# A minibinder on the helical face of FlgN

The surface that this binder covered on Vibrio FlgN was almost entirely helical, with leucines, valines and aromatic rings lying among asparagines, glutamines and lysines. The 77-residue minibinder laid its third helix along this face, with further contacts from its other helices and its loops. All structures and outcomes here were computed predictions, and none was confirmed by experiment.

Target sequence: MTQNSSQVIQQFVRSIAKDIKLYQQLLPIIQRQKALYLSFESESLDKDNKHQVELLNQLSQSAKKRKEWMLSLGVPLNEQGVSKIFDALPKTIAIQARKQWTVLHTLIKQCKQENTNNGSTAAAFQEIVTQLLQPVAHTYEEQTF

Starting binder sequence: MGDLSKDEQVKELFRMADEAEAKGISNEEFLEKIKPMFDPNDDISTLIFGFLVTIFYIYTTLKLKERKGVIKSFKLN

Backbone model:
């Protein structure tokens, strides 16, 4: 049975609150990843990475559903289309939905920033570990950089 | 395209990384080769790529230390 536009819009808005809760679980996992890595907490890292994979799967499915709902409503797959969905809501509900959309994107931006920091730290740390594991060069030809 | 679960995507990433290492491709070059598989305008794709970059460096570093006997064991699962 094809859903009507009002039901689709309601599902779209509910998915925002759901995803806010998922990103609130994801952000602290990302934030503690650096400390666990630098202290070689391998078991905790593995547990957290599995949990991050699970959250990313759920967020990916939610974002896919939102794109499908936007297509069924005939709106563009961009911020203009999202704004058109909110324009179809009563004003007080639309204000709340726009606020939640802003909170969602603030959390996404924070997760992206923490990921970039973690990746840069992990790359720099790998370089240090690689240098510490190099053989002594004085017995053989000296390497220069 | 996205038929693989995130677990399978992680396993495929490390399979590709093993092939790249065998060919002498640097970590930076390898990551640049896989980057086009992710849409930079999609938030989830960006988060997944950032996650994959981070775990790639983490696990390859821990695997290197395990091989030199600094860490007794480490499993990617």

Each round tested a mutation on the baseline, meaning the best design up to that point.

## The start of helix 3 and the C-terminal loop

In round 1, p.Leu47Ile ranked far better than the starting design and became the baseline. Near the start of binder helix 3, the leucine had rested against target Tyr23, Cys111 and Lys112, with a backbone hydrogen bond to Asn115. Isoleucine kept all of this except the Cys111 contact.

Elsewhere, binder Ile48, Leu64 and Lys75 gained contacts with target Leu56, Thr130 and Asp46, respectively, while binder Ile58 left target Gln33 and binder Thr61 left target Phe125. Moving the side-chain branch closer to the backbone may have let the whole helix settle differently, since the local contacts alone did not explain so large a gain.

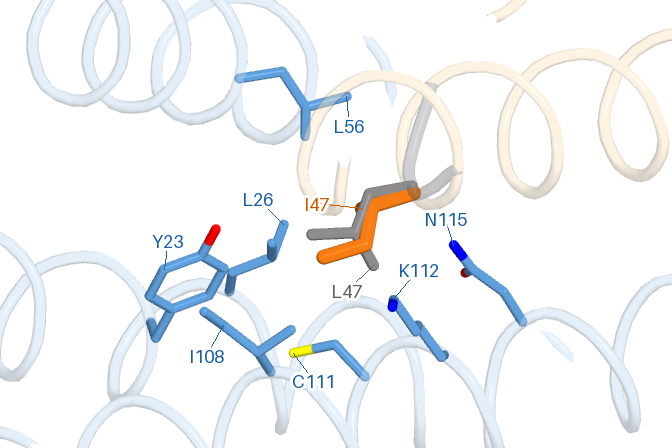
The p.Leu47Ile site, with the old side chain gray, the new one orange, and target residues including Tyr23, Cys111, Lys112 and Asn115 blue. Throughout, dashed lines are the polar contacts of just the one model drawn; the description keeps to bonds found in a majority of the models.

Round 2 tested p.Phe74Lys, and computed binding went down, so the phenylalanine stayed. In the binder's C-terminal loop, Phe74 had only grazed target Ser42, and lysine found no lasting partner. Binder Ile58 regained target Gln33, but binder Val70 lost target Leu133, and binder Lys75 and Asn77 both let go of target Asp46. The ring may therefore have helped to position the loop for its neighbours.

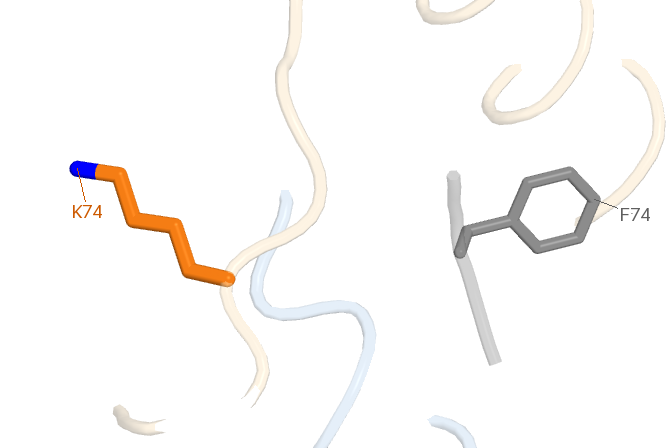
The p.Phe74Lys site, with the old binder superimposed on the new pose and no target residue near enough to draw.

## The pocket beside target Tyr23

With p.Ile47Tyr in round 3, predicted affinity decreased sharply. Isoleucine had touched target Tyr23 and Lys112. Tyrosine gave up Tyr23, kept Lys112 and the backbone bond to Asn115, and spread across target Leu26, Ile30, Leu56, Cys111 and Asn115, adding a hydrogen bond to Gln52.

Binder Thr54 and Ile58 also gained contacts, but binder Ile44, Ile48 and Leu64 came away from target Leu59, Leu56 and Thr130, respectively. The ring apparently made room for itself at the expense of packing along the helix, a reminder that a residue can touch more of the target while the design as a whole suffers.

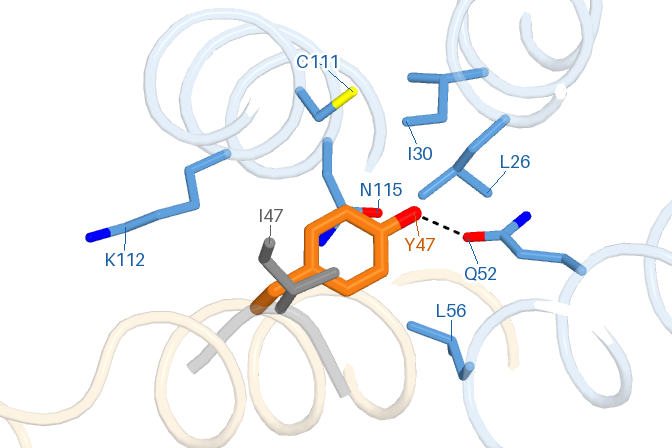
The p.Ile47Tyr site among target Leu26, Ile30, Gln52, Leu56, Cys111, Lys112 and Asn115.

The mutation in round 4, p.Ile47Trp, ranked far worse than the baseline. The binder could not be placed reliably, leaving nothing to compare with isoleucine's contacts at target Tyr23 and Lys112. As with tyrosine, excess bulk was a plausible cause.

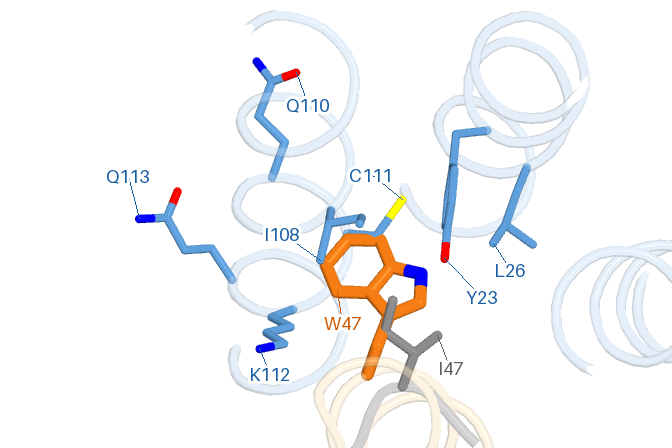
The p.Ile47Trp variant laid onto the baseline pose, near target Tyr23, Leu26, Ile108, Cys111 and Lys112.

Round 5 introduced p.Ile47Glu, and computed binding went down steeply. Again no trustworthy bound arrangement emerged. Glutamate is much smaller than tryptophan, so the likelier problem here was the cost of burying a charge where isoleucine had offered a hydrocarbon surface, even with target Lys112 nearby. The baseline kept Ile47.

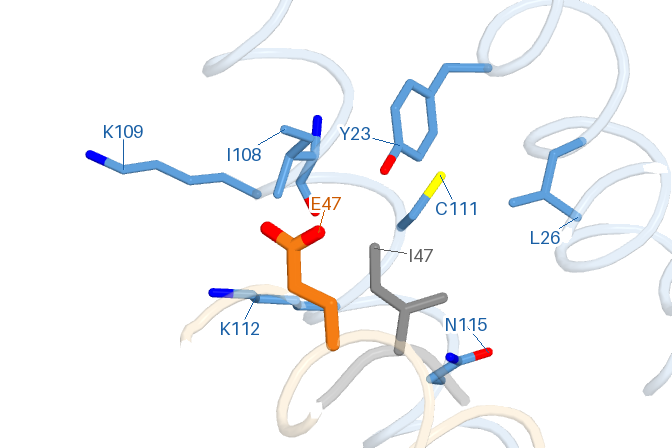
The p.Ile47Glu variant laid onto the baseline pose, near target Tyr23, Leu26, Ile108, Lys112 and Asn115.

## Around target Leu45

In round 6, p.Leu76Lys ranked worse and was set aside. The leucine, in the binder's C-terminal loop, had lain against target Leu45 and Asp46, whereas lysine held no steady contact. Binder Lys75 and Asn77 again lost target Asp46, although binder Ile47 picked up target Cys111 and binder Ile58 picked up target Gln33. A nonpolar side chain against Leu45 probably helped to hold the tail down, a job poorly suited to a charged residue that prefers water.

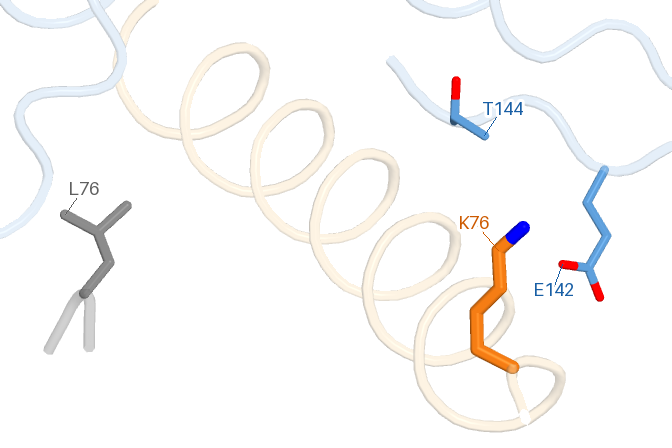
The p.Leu76Lys site, with the old binder superimposed on the new pose and target Glu142 and Thr144 drawn.

Round 7 brought p.Ile58Trp, and predicted affinity decreased, leaving the baseline as it was. At this position in binder helix 3, both side chains leaned on target Tyr37 and Leu45. In the tail, binder Asn77 gained target Lys50 and binder Lys75 lost target Asp46. The indole added bulk without finding a new partner and may have crowded the site, though the contacts gave no clear explanation.

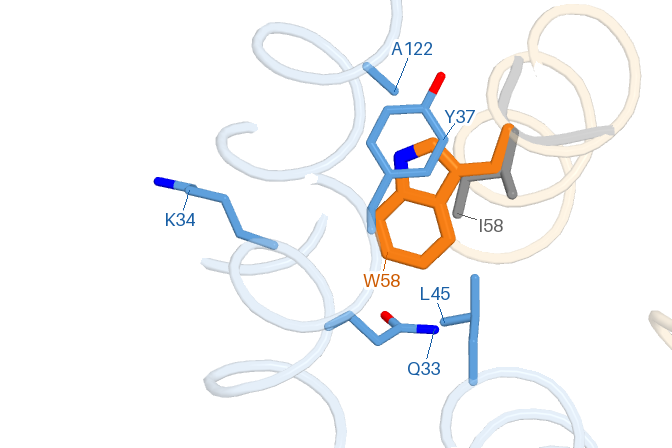
The p.Ile58Trp site beside target Gln33, Lys34, Tyr37, Leu45 and Ala122.

## The stretch from target Val53 to Lys67

For p.Asp42Ala, in round 8, the design ranked far worse, and the aspartate was retained. From the loop just before binder helix 3, Asp42 had formed a salt bridge with target Lys67. Alanine cannot make that pair, and the variant had no dependable predicted pose. Loss of the bridge was the simplest reading, although an aspartate in such a place can also stabilize the start of a helix.

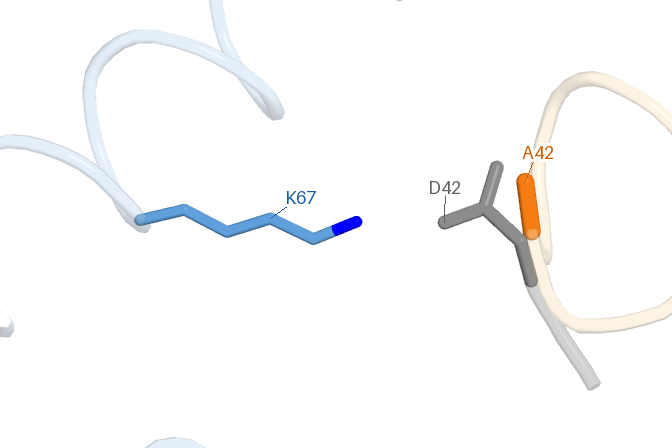
The p.Asp42Ala variant laid onto the baseline pose, with target Lys67.

Round 9 tested p.Lys6Val, and computed binding went up, so Val6 joined Ile47 in the baseline. This residue in binder helix 1 touched target Val53, Leu56 and Asn57 both before and after, and it kept its backbone hydrogen bond to Asn57. Next door, binder Asp7 gained a hydrogen bond to that same asparagine, and binder Ile47 reached target Ile108. Binder Phe51 lost target Asn49, and binder Lys75 lost target Asp46.

The lysine had made no salt bridge with the target. A compact nonpolar residue plausibly suited the Val53 and Leu56 patch better, and the new bond from Asp7 may have contributed.

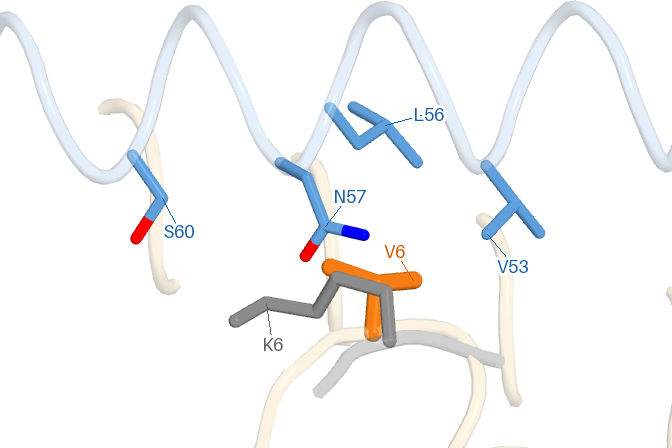
The p.Lys6Val site against target Val53, Leu56, Asn57 and Ser60.

In round 10, p.Ile48Val left the ranking about where it was and was not carried forward. From binder helix 3, valine reached target Leu56 just as isoleucine had, which suggested that the extra carbon added little.

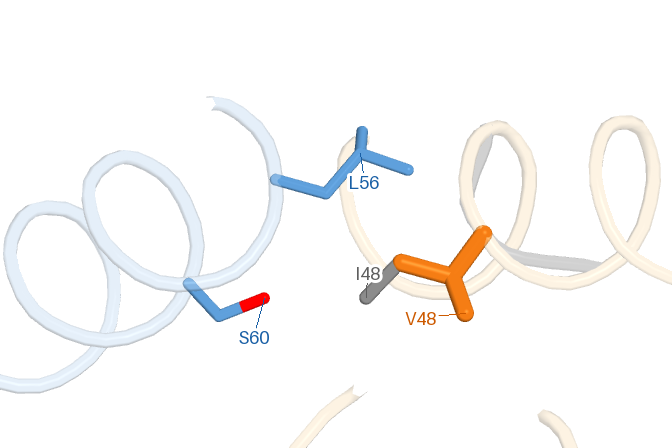
The p.Ile48Val site with target Leu56 and Ser60.

## The later turns of helix 3, and helix 2

With p.Leu64Lys in round 11, predicted affinity was essentially unchanged, and the leucine stayed. Late in binder helix 3, Leu64 had touched target Thr130 and Leu133, while lysine lay against target Gln126 instead. The position may have been open enough for lysine to use its hydrocarbon stem and leave its charge in water.

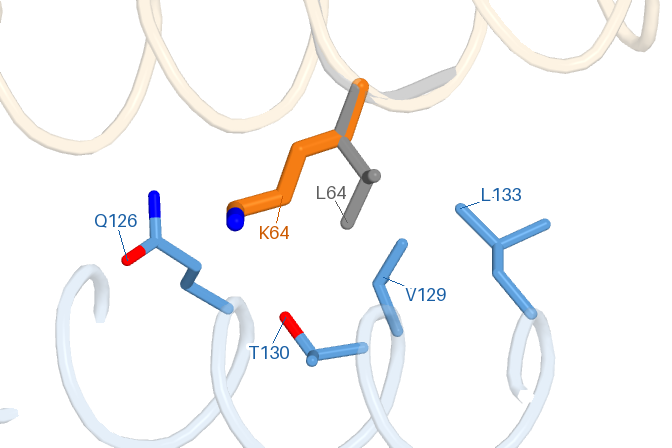
The p.Leu64Lys site near target Gln126, Val129, Thr130 and Leu133.

Round 12 reversed a charge with p.Lys33Glu, and computed binding held level. Neither side chain at this position in binder helix 2 made a persistent contact with FlgN, which probably explained the indifference. Binder Lys75 recovered its contact with target Asp46 to no evident benefit, and the baseline kept Lys33.

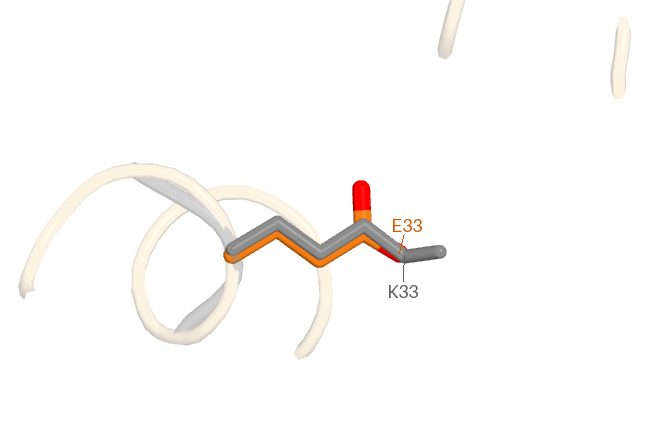
The p.Lys33Glu site, with no target residue close enough to show.

The mutation in round 13, p.Thr54Asn, ranked about the same as the baseline and was not adopted. In the middle of binder helix 3, threonine and asparagine each sat against target Asn118 and hydrogen-bonded to the backbone of target Gly119. Binder Phe51 also regained target Asn49. Either small polar side chain seemed able to do the job.

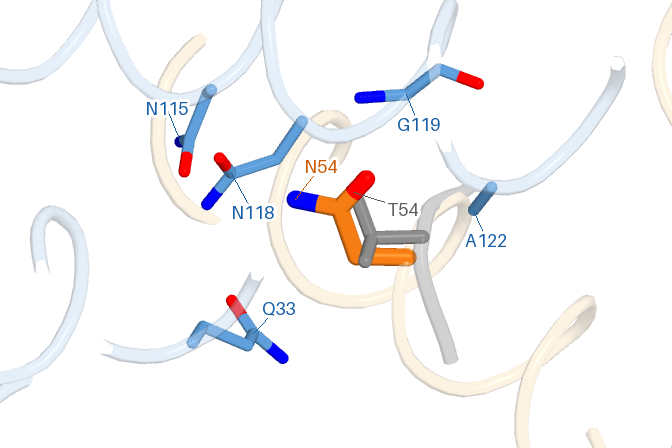
The p.Thr54Asn site among target Gln33, Asn115, Asn118, Gly119 and Ala122.

In round 14, p.Thr60Val made no appreciable difference to predicted affinity, so the threonine remained. Its hydroxyl had hydrogen-bonded to target Gln126, and the similarly shaped valine simply rested against that residue. Binder Tyr57 and Thr61 lost their hydrogen bonds to Gln126 as well, while binder Leu64 gained target Val129 and Gln134. The added packing may have offset the lost bonds, or those bonds may have been worth little in competition with water.

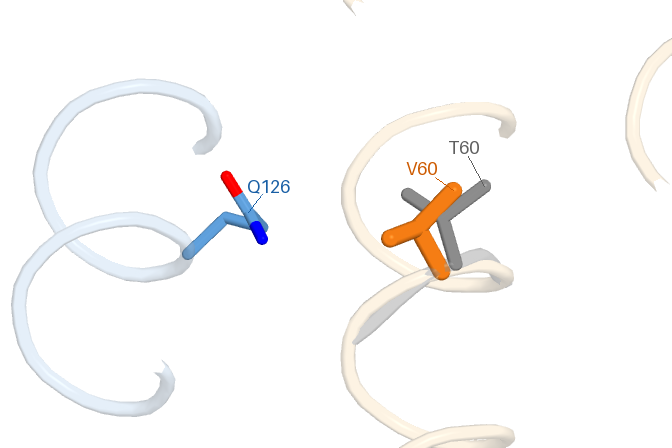
The p.Thr60Val site next to target Gln126.

## Around target Tyr37 and Phe40

Round 15 introduced p.Lys65Phe, and computed binding stayed much the same. Near the end of binder helix 3, lysine had touched target Val129, and phenylalanine extended this to target Phe40 and Leu133. Binder Thr61 meanwhile traded target Val129 for Phe125. The ring looked a natural match for such nonpolar neighbours, and the contacts did not reveal why it brought no gain. The baseline kept Lys65.

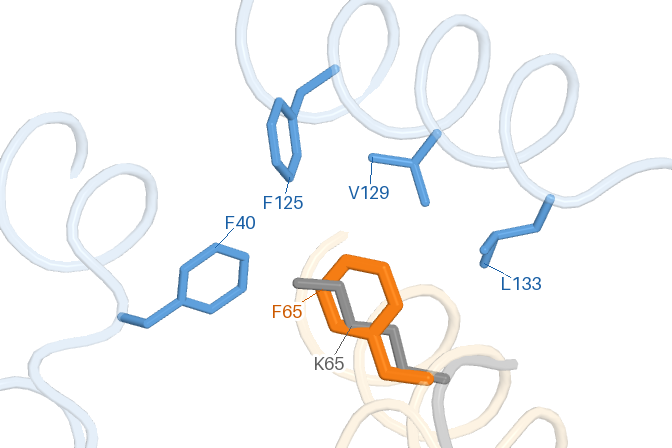
The p.Lys65Phe site among target Phe40, Phe125, Val129 and Leu133.

In round 16, p.Ile58Val ranked roughly level with the baseline and did not replace it. Isoleucine had spanned target Tyr37 and Leu45, and the shorter valine kept only Tyr37. Taken with the tryptophan result, this suggested that the position tolerated a little trimming more readily than a large increase in bulk.

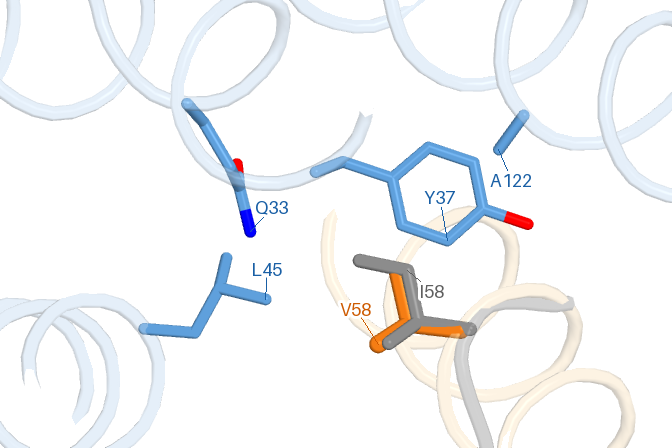
The p.Ile58Val site beside target Gln33, Tyr37, Leu45 and Ala122.

## The interface as a whole

The best design of the series carried p.Lys6Val/p.Leu47Ile. It ranked far better than the start, and its interface was predicted with confidence.

Final binder sequence: MGDLSVDEQVKELFRMADEAEAKGISNEEFLEKIKPMFDPNDDISTIIFGFLVTIFYIYTTLKLKERKGVIKSFKLN

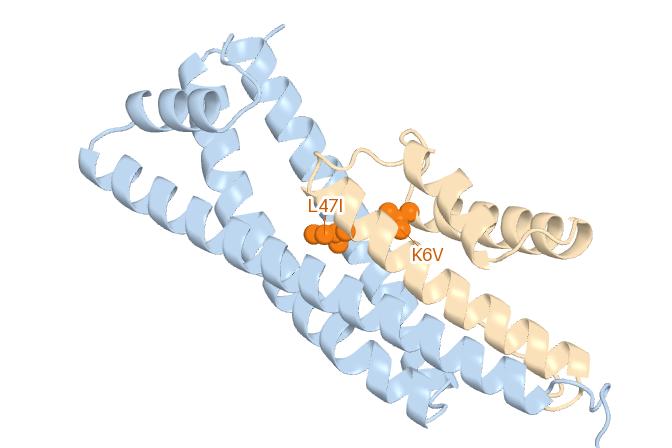
The final complex, with FlgN pale blue, the binder pale orange, and the side chains of binder Val6 and Ile47 as orange spheres.

The predictions favored a helix laid along FlgN, with its most sensitive tested positions at or just before its start. Binder position 47 did best with isoleucine against target Tyr23, Ile108 and Lys112, and leucine, large aromatics and glutamate all ranked far below it. Position 42 called for aspartate opposite target Lys67, with alanine a change to avoid.

Further out, the predictions preferred valine to lysine at binder position 6, over target Val53 and Leu56, and a modest branched side chain to tryptophan at position 58, by target Tyr37. They also favored keeping binder Phe74 and Leu76 hydrophobic, since lysine at either lowered computed binding. Binder positions 33, 48, 54, 60, 64 and 65 each accepted the alternative tried, while Phe51, Tyr57 and Thr61 lined the interface but went untested. Overall, the modelled FlgN surface favored compact nonpolar side chains on its hydrophobic patches and an acidic partner for Lys67, and it gave no reward for bulk that merely added contacts.